Refining an antibody Fv against a helix-and-strand site on 8-oxo-dGTP diphosphatase

The target was 8-oxo-dGTP diphosphatase from Thermodesulfobacteriota, an enzyme that clears oxidized guanine nucleotides. The site posed a mixed chemical problem. Trp57, on a helix, offered a broad aromatic surface, but acidic residues lay around it: Glu49 and Glu58 on helices, Glu65 and Glu93 on strands, and Glu95 in a loop. Arg54 and Arg97 added positive charge, while Ala53, Val66 and Leu99 gave small nonpolar patches. A binder had to cover the greasy parts without leaving charges badly matched. Structures and rankings alike came from a computer model, and nothing here was measured in a laboratory.

The binder was an antibody Fv, with heavy chain HC and light chain LC. Residues are numbered sequentially along each chain.

Target sequence: MRPTDWVPVVAAVVRRGDGRVLLAQRPSGAHAGLWEFPGGKVEPGETPEQALARELWEELGIGVEVGEVLATVEHRYPHIAIRMTAYACRLVEGEPRGLHGQAVAWASPVEMSRYPMPEADVPIARLVAAGAPSPP

Starting design: VH: EVKLQESGGGLVQPGGSLKLSCATSGFTISKYVMYWVRQTPEKRLEWVAYIRPLYNLKYYPDTVKGRFTISRDNAKNTLYLQMSRLKSEDTAMYYCARFDRETSSLYWGQGTTVTVSS VL: DIVLTQSPSSLSASLGDTITITCHASQNIESYLSWYQQKPGNIPKLLIYKASNLHTGVPSRFSGSGSGTGFTLTISSLQPEDIATYYCQQDYSPNITFGGGTKLEIK

Computed backbone of the complex, before any changes:
């Protein structure tokens, strides 16, 4: 597997004050019905942070402040090979709404195993479940 | 007290350019989604641009995309709309507006008139 | 884009009447709808936000209701100062849209 054929993808771990994390369910396509950390592809001329802020705004109507990298996952699906970088994000504006038909959920770390996810998202979900930050 | 005051409107020929300004006070412009909204002579209201608080993200409807550019100067607390290749259908009253998250609504400026006529 | 269809486009009513104005959204917008009043020569003024909440300083004879796709503005005990055009606006999407307006005249 060659590094130059990876598509850069960004994903957001948006944590609410009660420790729940935002998931969105695909309404159609290759991963229809699966729950994922919201995000998307990095477009030409964007930083990863710009891409993530754009994707969450356009898909869910929320503004986020993009923080530290939590993980990088490389995965090869039949239709695409991705390098997904997951970022800690803080919700700074709006409430999530599926503007492209997505269902949305705030899932607790212990509930993560109940959400069927794409294979690339599973390692991120495990990190969230294992390493949830202390509440303030 | 929150204030928004637009300026820079006027009469311009088709194909011409104008730059609108919106001087604001009483809030920090960089913390809000800011809009330009126009009201046509037929009294229809439509957004023509908005800019988000972070990451310099700017959005436009297809009717003006590529012709209008929203920007802001955070040090001057001022919002701008650069309009190019103006058409007669761009004739309108142009408002700047702050999006108020608490009420899910707009706080409107005073407006500036743009007339595009030969 | 989310299309808002406002009815009627104009109406004429007597002082003291109760009138209703409707706004229909082309998709479910939950309660992300506001109502504005624009008097001749003035800027739009917020009346109702989040479908049913009365904005500060707005008389209680104004009320809003609805959710999903159907919304209503009700004005009771019409006063002379209610001569205006009324607009609905959605912010369910940041690509905000407005209804076509309802021009109210008082006989």

In the starting design, HC Tyr50 stacked its contacts on Trp57, HC Tyr55 reached Ala53 and Val66, and LC Tyr92 met Arg97 and Leu99. This was the first current lead.

The first step paired LC Tyr92Phe with LC Pro94Asp, both in CDR-L3. Tyr92 packed against target Arg97 and Leu99 and made a hydrogen bond to Arg97 through its own backbone; Pro94 packed against Trp57. The pair came out far behind in the prediction, and the starting design stayed the lead. The model could not place the variant confidently, so its contacts cannot be read. One possible reason is that aspartate brought a negative charge to an already acidic neighborhood.

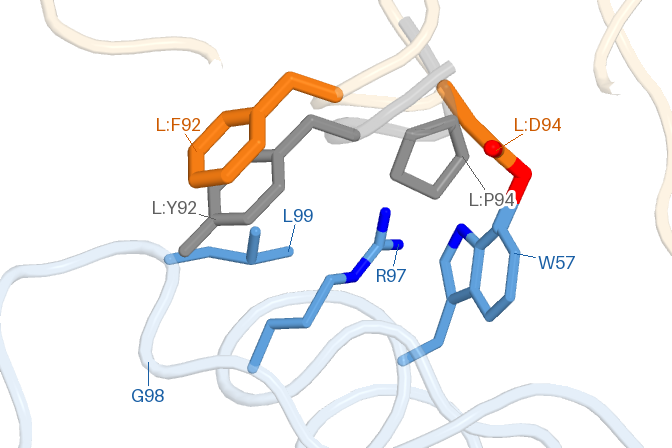
LC Tyr92Phe/Pro94Asp near target residues Trp57, Arg97 and Leu99, with the old side chains in gray, the new ones in orange and the target's residues in blue. Only one of the repeated predictions is pictured each time, with dashes for its possible hydrogen bonds; only those that persist from model to model count as bonds in the text.

Next came LC Glu30Arg in CDR-L1 with LC Pro94Lys. Glu30 had made only slight contact with target Arg97, and Pro94 still lay on Trp57. This pair ranked better and became the current lead. Arg30 now packed against Arg97, Lys94 kept the contact with Trp57, and the unchanged LC Tyr32 gained hydrogen bonds to Glu95 and Arg97. Lys94 did sit near the like-charged Arg97, but added positive charge probably suited the acidic surroundings overall.

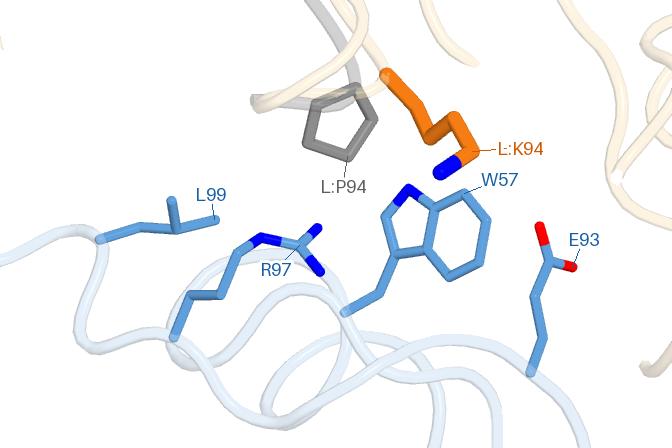
LC Pro94Lys beside target residues Trp57, Glu93 and Arg97.

The following step moved to the heavy chain, with HC Val33Arg in CDR-H1 and HC Leu54Arg in CDR-H2. Val33 packed against Trp57, and Leu54 against Glu65. The pair came out ahead in the prediction and was carried forward. Arg33 kept the Trp57 contact and added a salt bridge to Glu93, whereas Arg54 found no lasting partner. Around them, HC Arg52 exchanged a hydrogen bond to the backbone of Ala53 for a salt bridge to Glu93, HC Tyr59 gained a hydrogen bond to Glu58, and LC Lys94 moved onto Glu58, away from Arg97. The new charge pairing at Glu93 is the likeliest source of the gain.

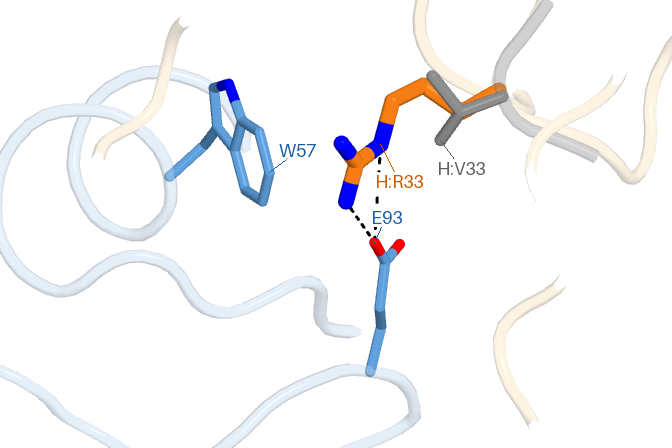
HC Val33Arg beside target residues Trp57 and Glu93.

HC Phe99Ser in CDR-H3 was then combined with LC Lys94Gly. Phe99 only grazed Glu93, while Lys94 packed against Trp57 and Glu58. The prediction put this variant far behind, so the current lead stood. The antibody settled in a different pose, in which Ser99 had no steady contact and Gly94 joined Leu99 backbone to backbone. Glycine has no side chain to cover Trp57, which may have contributed, but the two replacements cannot be separated.

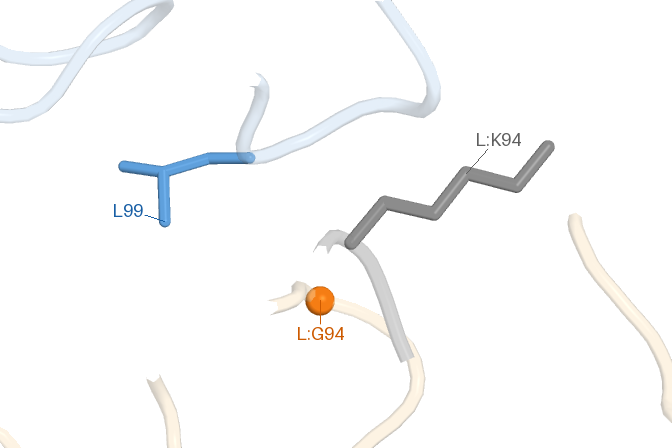
LC Lys94Gly near target Leu99, with the old binder laid onto the new pose.

Two CDR-H2 replacements followed, HC Tyr55Arg/Leu57Trp. Tyr55 packed against Glu49, Ala53 and Val66; its side chain bonded to the backbone of Val66, and its own backbone to Gln50. Leu57 packed against Ala53 and Arg54. The double variant ranked far worse and was dropped. With no reliable placement, there were no new contacts to interpret, though losing the tyrosine's aromatic packing is a plausible cause.

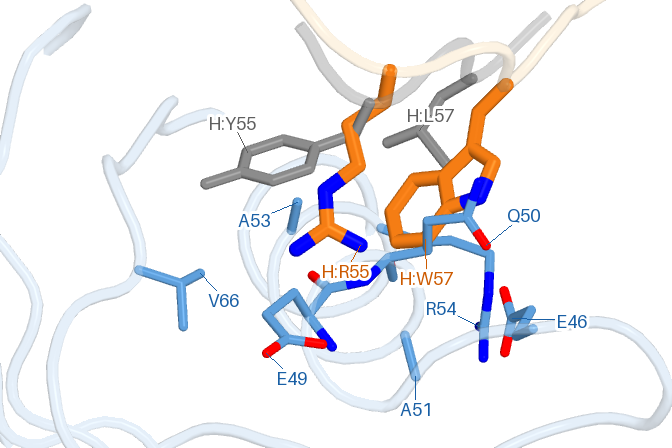
HC Tyr55Arg/Leu57Trp near target residues Glu49, Ala53, Arg54 and Val66, with the variant laid onto the earlier design's pose.

In the next step, HC Arg101Gln in CDR-H3 accompanied LC Ser93Tyr. Arg101 packed against Glu93 and its side chain bonded to the backbone of Val92; Ser93 made slight contact with Leu99. The result was about level with the current lead, which was kept. Gln101 still packed against Glu93 but lost the bond to Val92, while Tyr93 packed against Leu99 and LC Tyr32 against Glu95. The added aromatic contact may have offset what the neutral glutamine gave up.

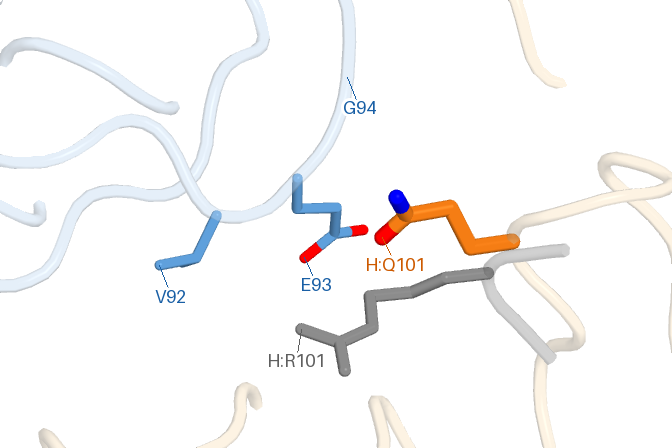
HC Arg101Gln beside target residues Val92 and Glu93.

HC Arg52Lys and LC Arg30Lys kept the charge at both positions while changing its shape. Arg52 packed against Trp57 and formed a salt bridge with Glu93; Arg30 by now had a salt bridge with Glu95. The prediction again showed no real difference, and the lead did not change. Lys52 preserved both of its predecessor's contacts. Lys30 had none that lasted, though HC Tyr55 picked up packing on Gln50. Retained positive charge probably explains the tolerance, at least at position 52.

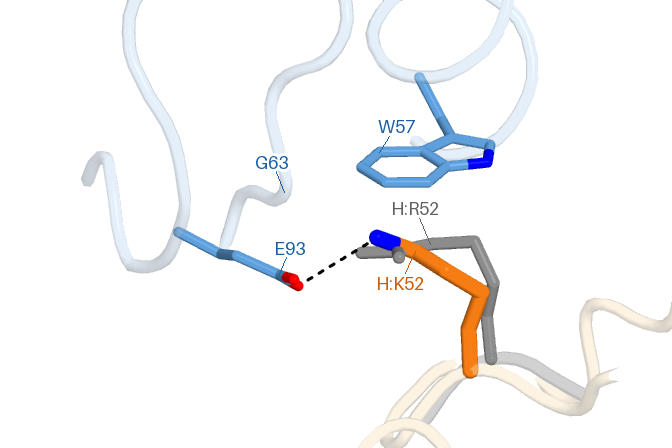
HC Arg52Lys beside target residues Trp57 and Glu93.

HC Tyr50Arg in CDR-H2 was tried with LC Arg30Val. Tyr50 both packed against Trp57 and hydrogen-bonded to it, and Arg30 held its salt bridge with Glu95. The variant came out far behind in the prediction and was not adopted. No confident placement was obtained. Replacing an aromatic ring that faced Trp57 could have been costly, but valine also removed a charge, so the blame cannot be assigned.

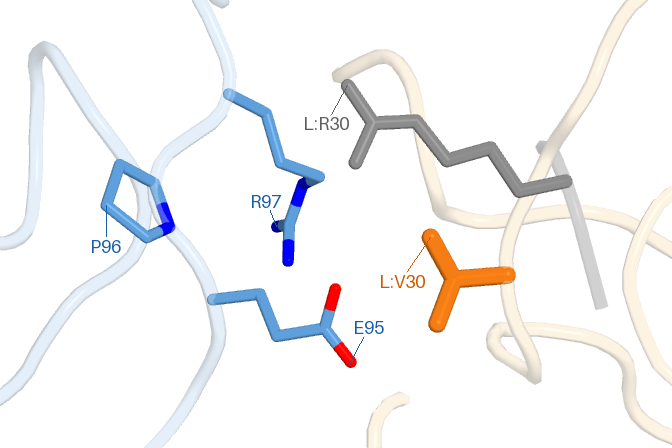
LC Arg30Val near target residues Glu95, Pro96 and Arg97.

HC Leu57Asp was joined by LC Ser93Arg. Leu57 packed against Ala53 and Arg54, and Ser93 touched Leu99 lightly. This combination also ranked far worse, leaving the lead in place, and again the model gave no trustworthy pose. Aspartate could in principle have paired with Arg54, so the loss of nonpolar packing on Ala53 may have mattered more.

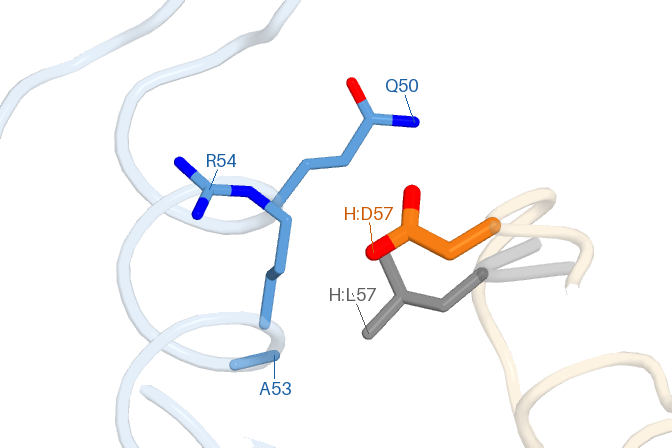
HC Leu57Asp near target residues Gln50, Ala53 and Arg54, with the variant laid onto the earlier design's pose.

HC Arg33Ile and LC Arg30Glu came next. Arg33 packed against Trp57 and bridged to Glu93, while Arg30 bridged to Glu95. The pair ranked worse, and the lead remained. Ile33 held on to Trp57 but could not pair with Glu93, and Glu30 only brushed Arg97. HC Arg52 also lost its Glu93 salt bridge and returned to the backbone of Ala53, while the hydrogen bonds from HC Tyr59 to Glu58 and LC Tyr32 to Glu95 disappeared. Less positive charge facing an acidic surface fits this result.

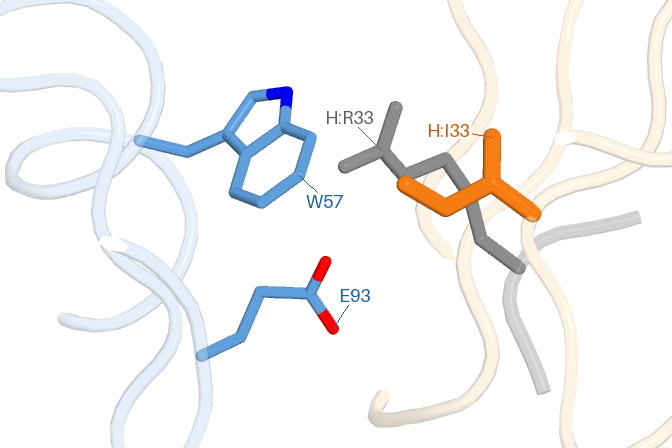
HC Arg33Ile beside target residues Trp57 and Glu93.

LC Arg30Glu was tried once more, this time with LC Lys94Tyr. Arg30 still bridged to Glu95, and Lys94 packed against Trp57 and Glu58. The variant came out behind in the prediction and was set aside. Tyr94 was well occupied, packing against Trp57, Gly61 and Arg97 and hydrogen-bonding to Arg97 and the backbone of Gly61. Even so, the Arg52–Glu93 salt bridge and the bonds from HC Tyr59 and LC Tyr32 to Glu58 and Glu95 were lost. Those polar losses probably outweighed the tyrosine's new contacts.

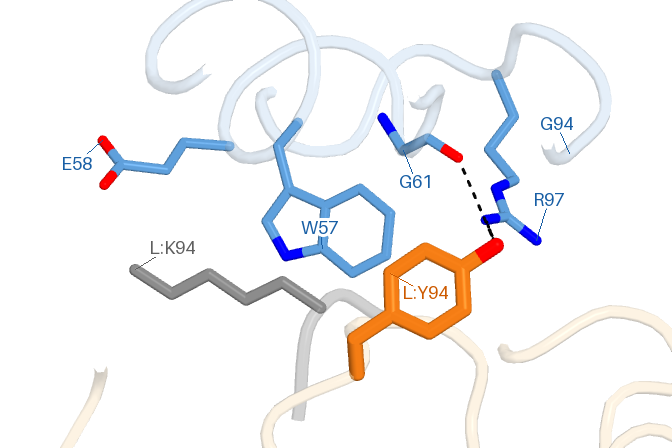
LC Lys94Tyr near target residues Trp57, Glu58, Gly61 and Arg97.

HC Arg54Leu, restoring the starting residue, was combined with LC Ser93Gly. Arg54 had no steady contact, and Ser93 made only a slight one with Leu99. The pair ranked better and became the current lead. Leu54 packed against Glu65, Gly93 lightly touched Arg97 and Leu99, and HC Tyr55 gained packing on Gln50. An idle side chain had been exchanged for one in contact, a likely but unisolated reason.

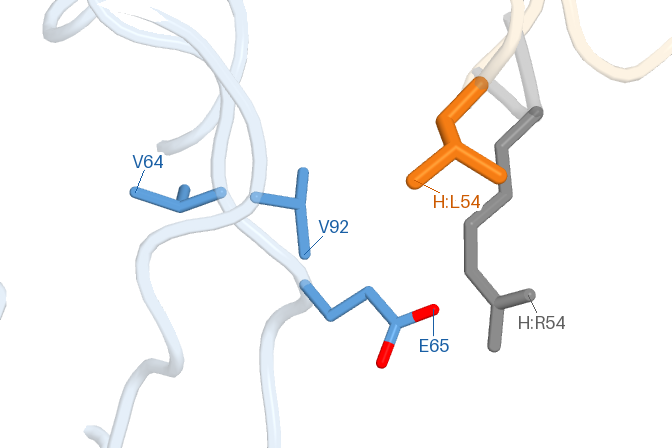
HC Arg54Leu beside target residues Val64, Glu65 and Val92.

HC Tyr55Arg returned with HC Arg101Gly. Tyr55 packed against Glu49, Gln50, Ala53 and Val66 and its side chain bonded to the backbone of Val66. Arg101 packed against and bridged to Glu93, and bonded to the backbone of Val92. The prediction placed the variant far behind, and the lead held. Arg55 kept only Glu49, and Gly101 had no steady contact. Losing so much packing and a charge pair together offers a reasonable explanation.

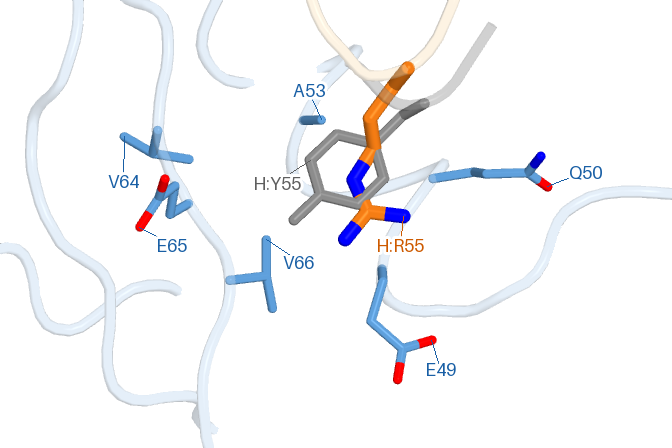
HC Tyr55Arg near target residues Glu49, Gln50, Ala53 and Val66.

HC Arg52Met was paired with LC Arg30Trp. Arg52 packed against Trp57 and bridged to Glu93; Arg30 now made only light contact with Glu95, Pro96 and Arg97. The pair ranked worse and was not carried forward. Met52 still covered Trp57 but had no charge for Glu93, the likeliest weakness. Trp30 found no steady contact, and HC Tyr55 lost its packing on Gln50.

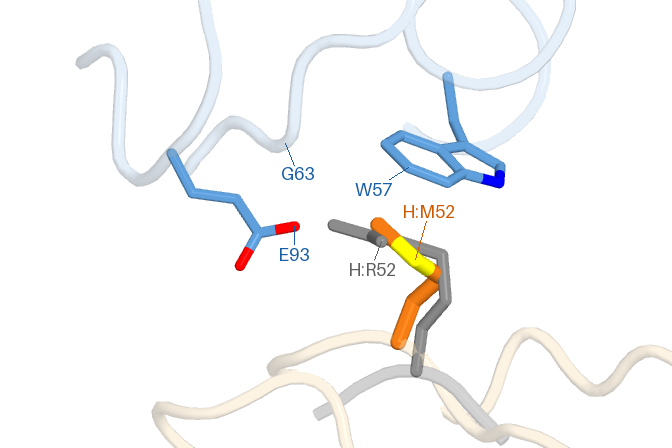
HC Arg52Met beside target residues Trp57 and Glu93.

LC Tyr92Lys was tried with LC Gly93His. Tyr92 packed against Arg97 and Leu99 and bonded to Arg97 through its backbone, while Gly93 lightly touched the same two residues. The variant came out far behind in the prediction, so the lead survived unchanged. His93 packed against Leu99, but Lys92 lay close to Arg97, where two positive charges would be expected to repel.

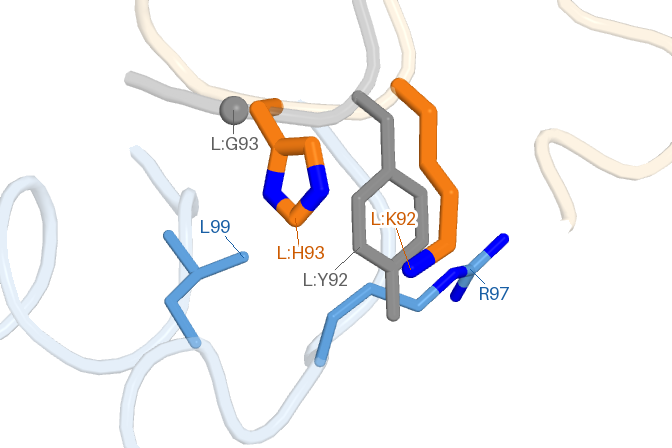
LC Tyr92Lys/Gly93His near target residues Arg97 and Leu99.

That was the last step. The overall best was the lead set by HC Arg54Leu/LC Ser93Gly, predicted to be far better than the starting design. It differed from the start by HC Val33Arg and LC Glu30Arg, Ser93Gly and Pro94Lys.

Final design: VH: EVKLQESGGGLVQPGGSLKLSCATSGFTISKYRMYWVRQTPEKRLEWVAYIRPLYNLKYYPDTVKGRFTISRDNAKNTLYLQMSRLKSEDTAMYYCARFDRETSSLYWGQGTTVTVSS VL: DIVLTQSPSSLSASLGDTITITCHASQNIRSYLSWYQQKPGNIPKLLIYKASNLHTGVPSRFSGSGSGTGFTLTISSLQPEDIATYYCQQDYGKNITFGGGTKLEIK

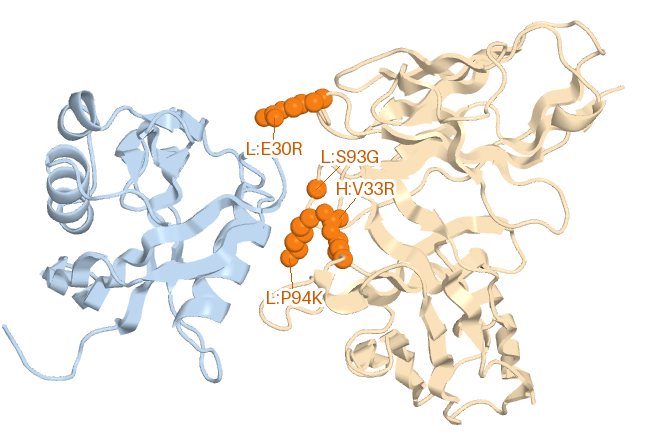
The whole final complex, with the target in pale blue, the binder in pale orange and the side chains that differ from the start as orange spheres.

For this target, the predictions favor aromatic and nonpolar contacts at the core, with positive charge directed at its glutamates. On the heavy chain, position 33 wants a long, positive side chain that covers Trp57 and reaches Glu93. Position 52 wants the same, and lysine served about as well as arginine there. Tyr50 and Tyr55 are best kept aromatic: arginine at 55 fell far behind with two different partners, and arginine at 50 did so in its single paired trial. Leu57 also looks worth keeping, since tryptophan and aspartate both failed, though never alone. Leucine at 54 makes a contact that arginine did not, yet each appeared in an improved pair. Arg101 is useful against Glu93, but glutamine may suffice.

On the light chain, Tyr92 should stay, as both pairs that changed it fell far behind. Lysine is favored at 94 over aspartate, glycine or tyrosine. At 30, positive charge is the safer choice, while glutamate ranked worse in both of its pairs. Position 93 tolerates small residues, and perhaps tyrosine, but arginine and histidine appeared only in poor pairs. Above all, avoid negative charge facing the glutamates, extra positive charge against Arg97, and loss of the packing around Trp57 and Ala53. Most replacements were tested in pairs, so single changes at these positions would be the clearest next test.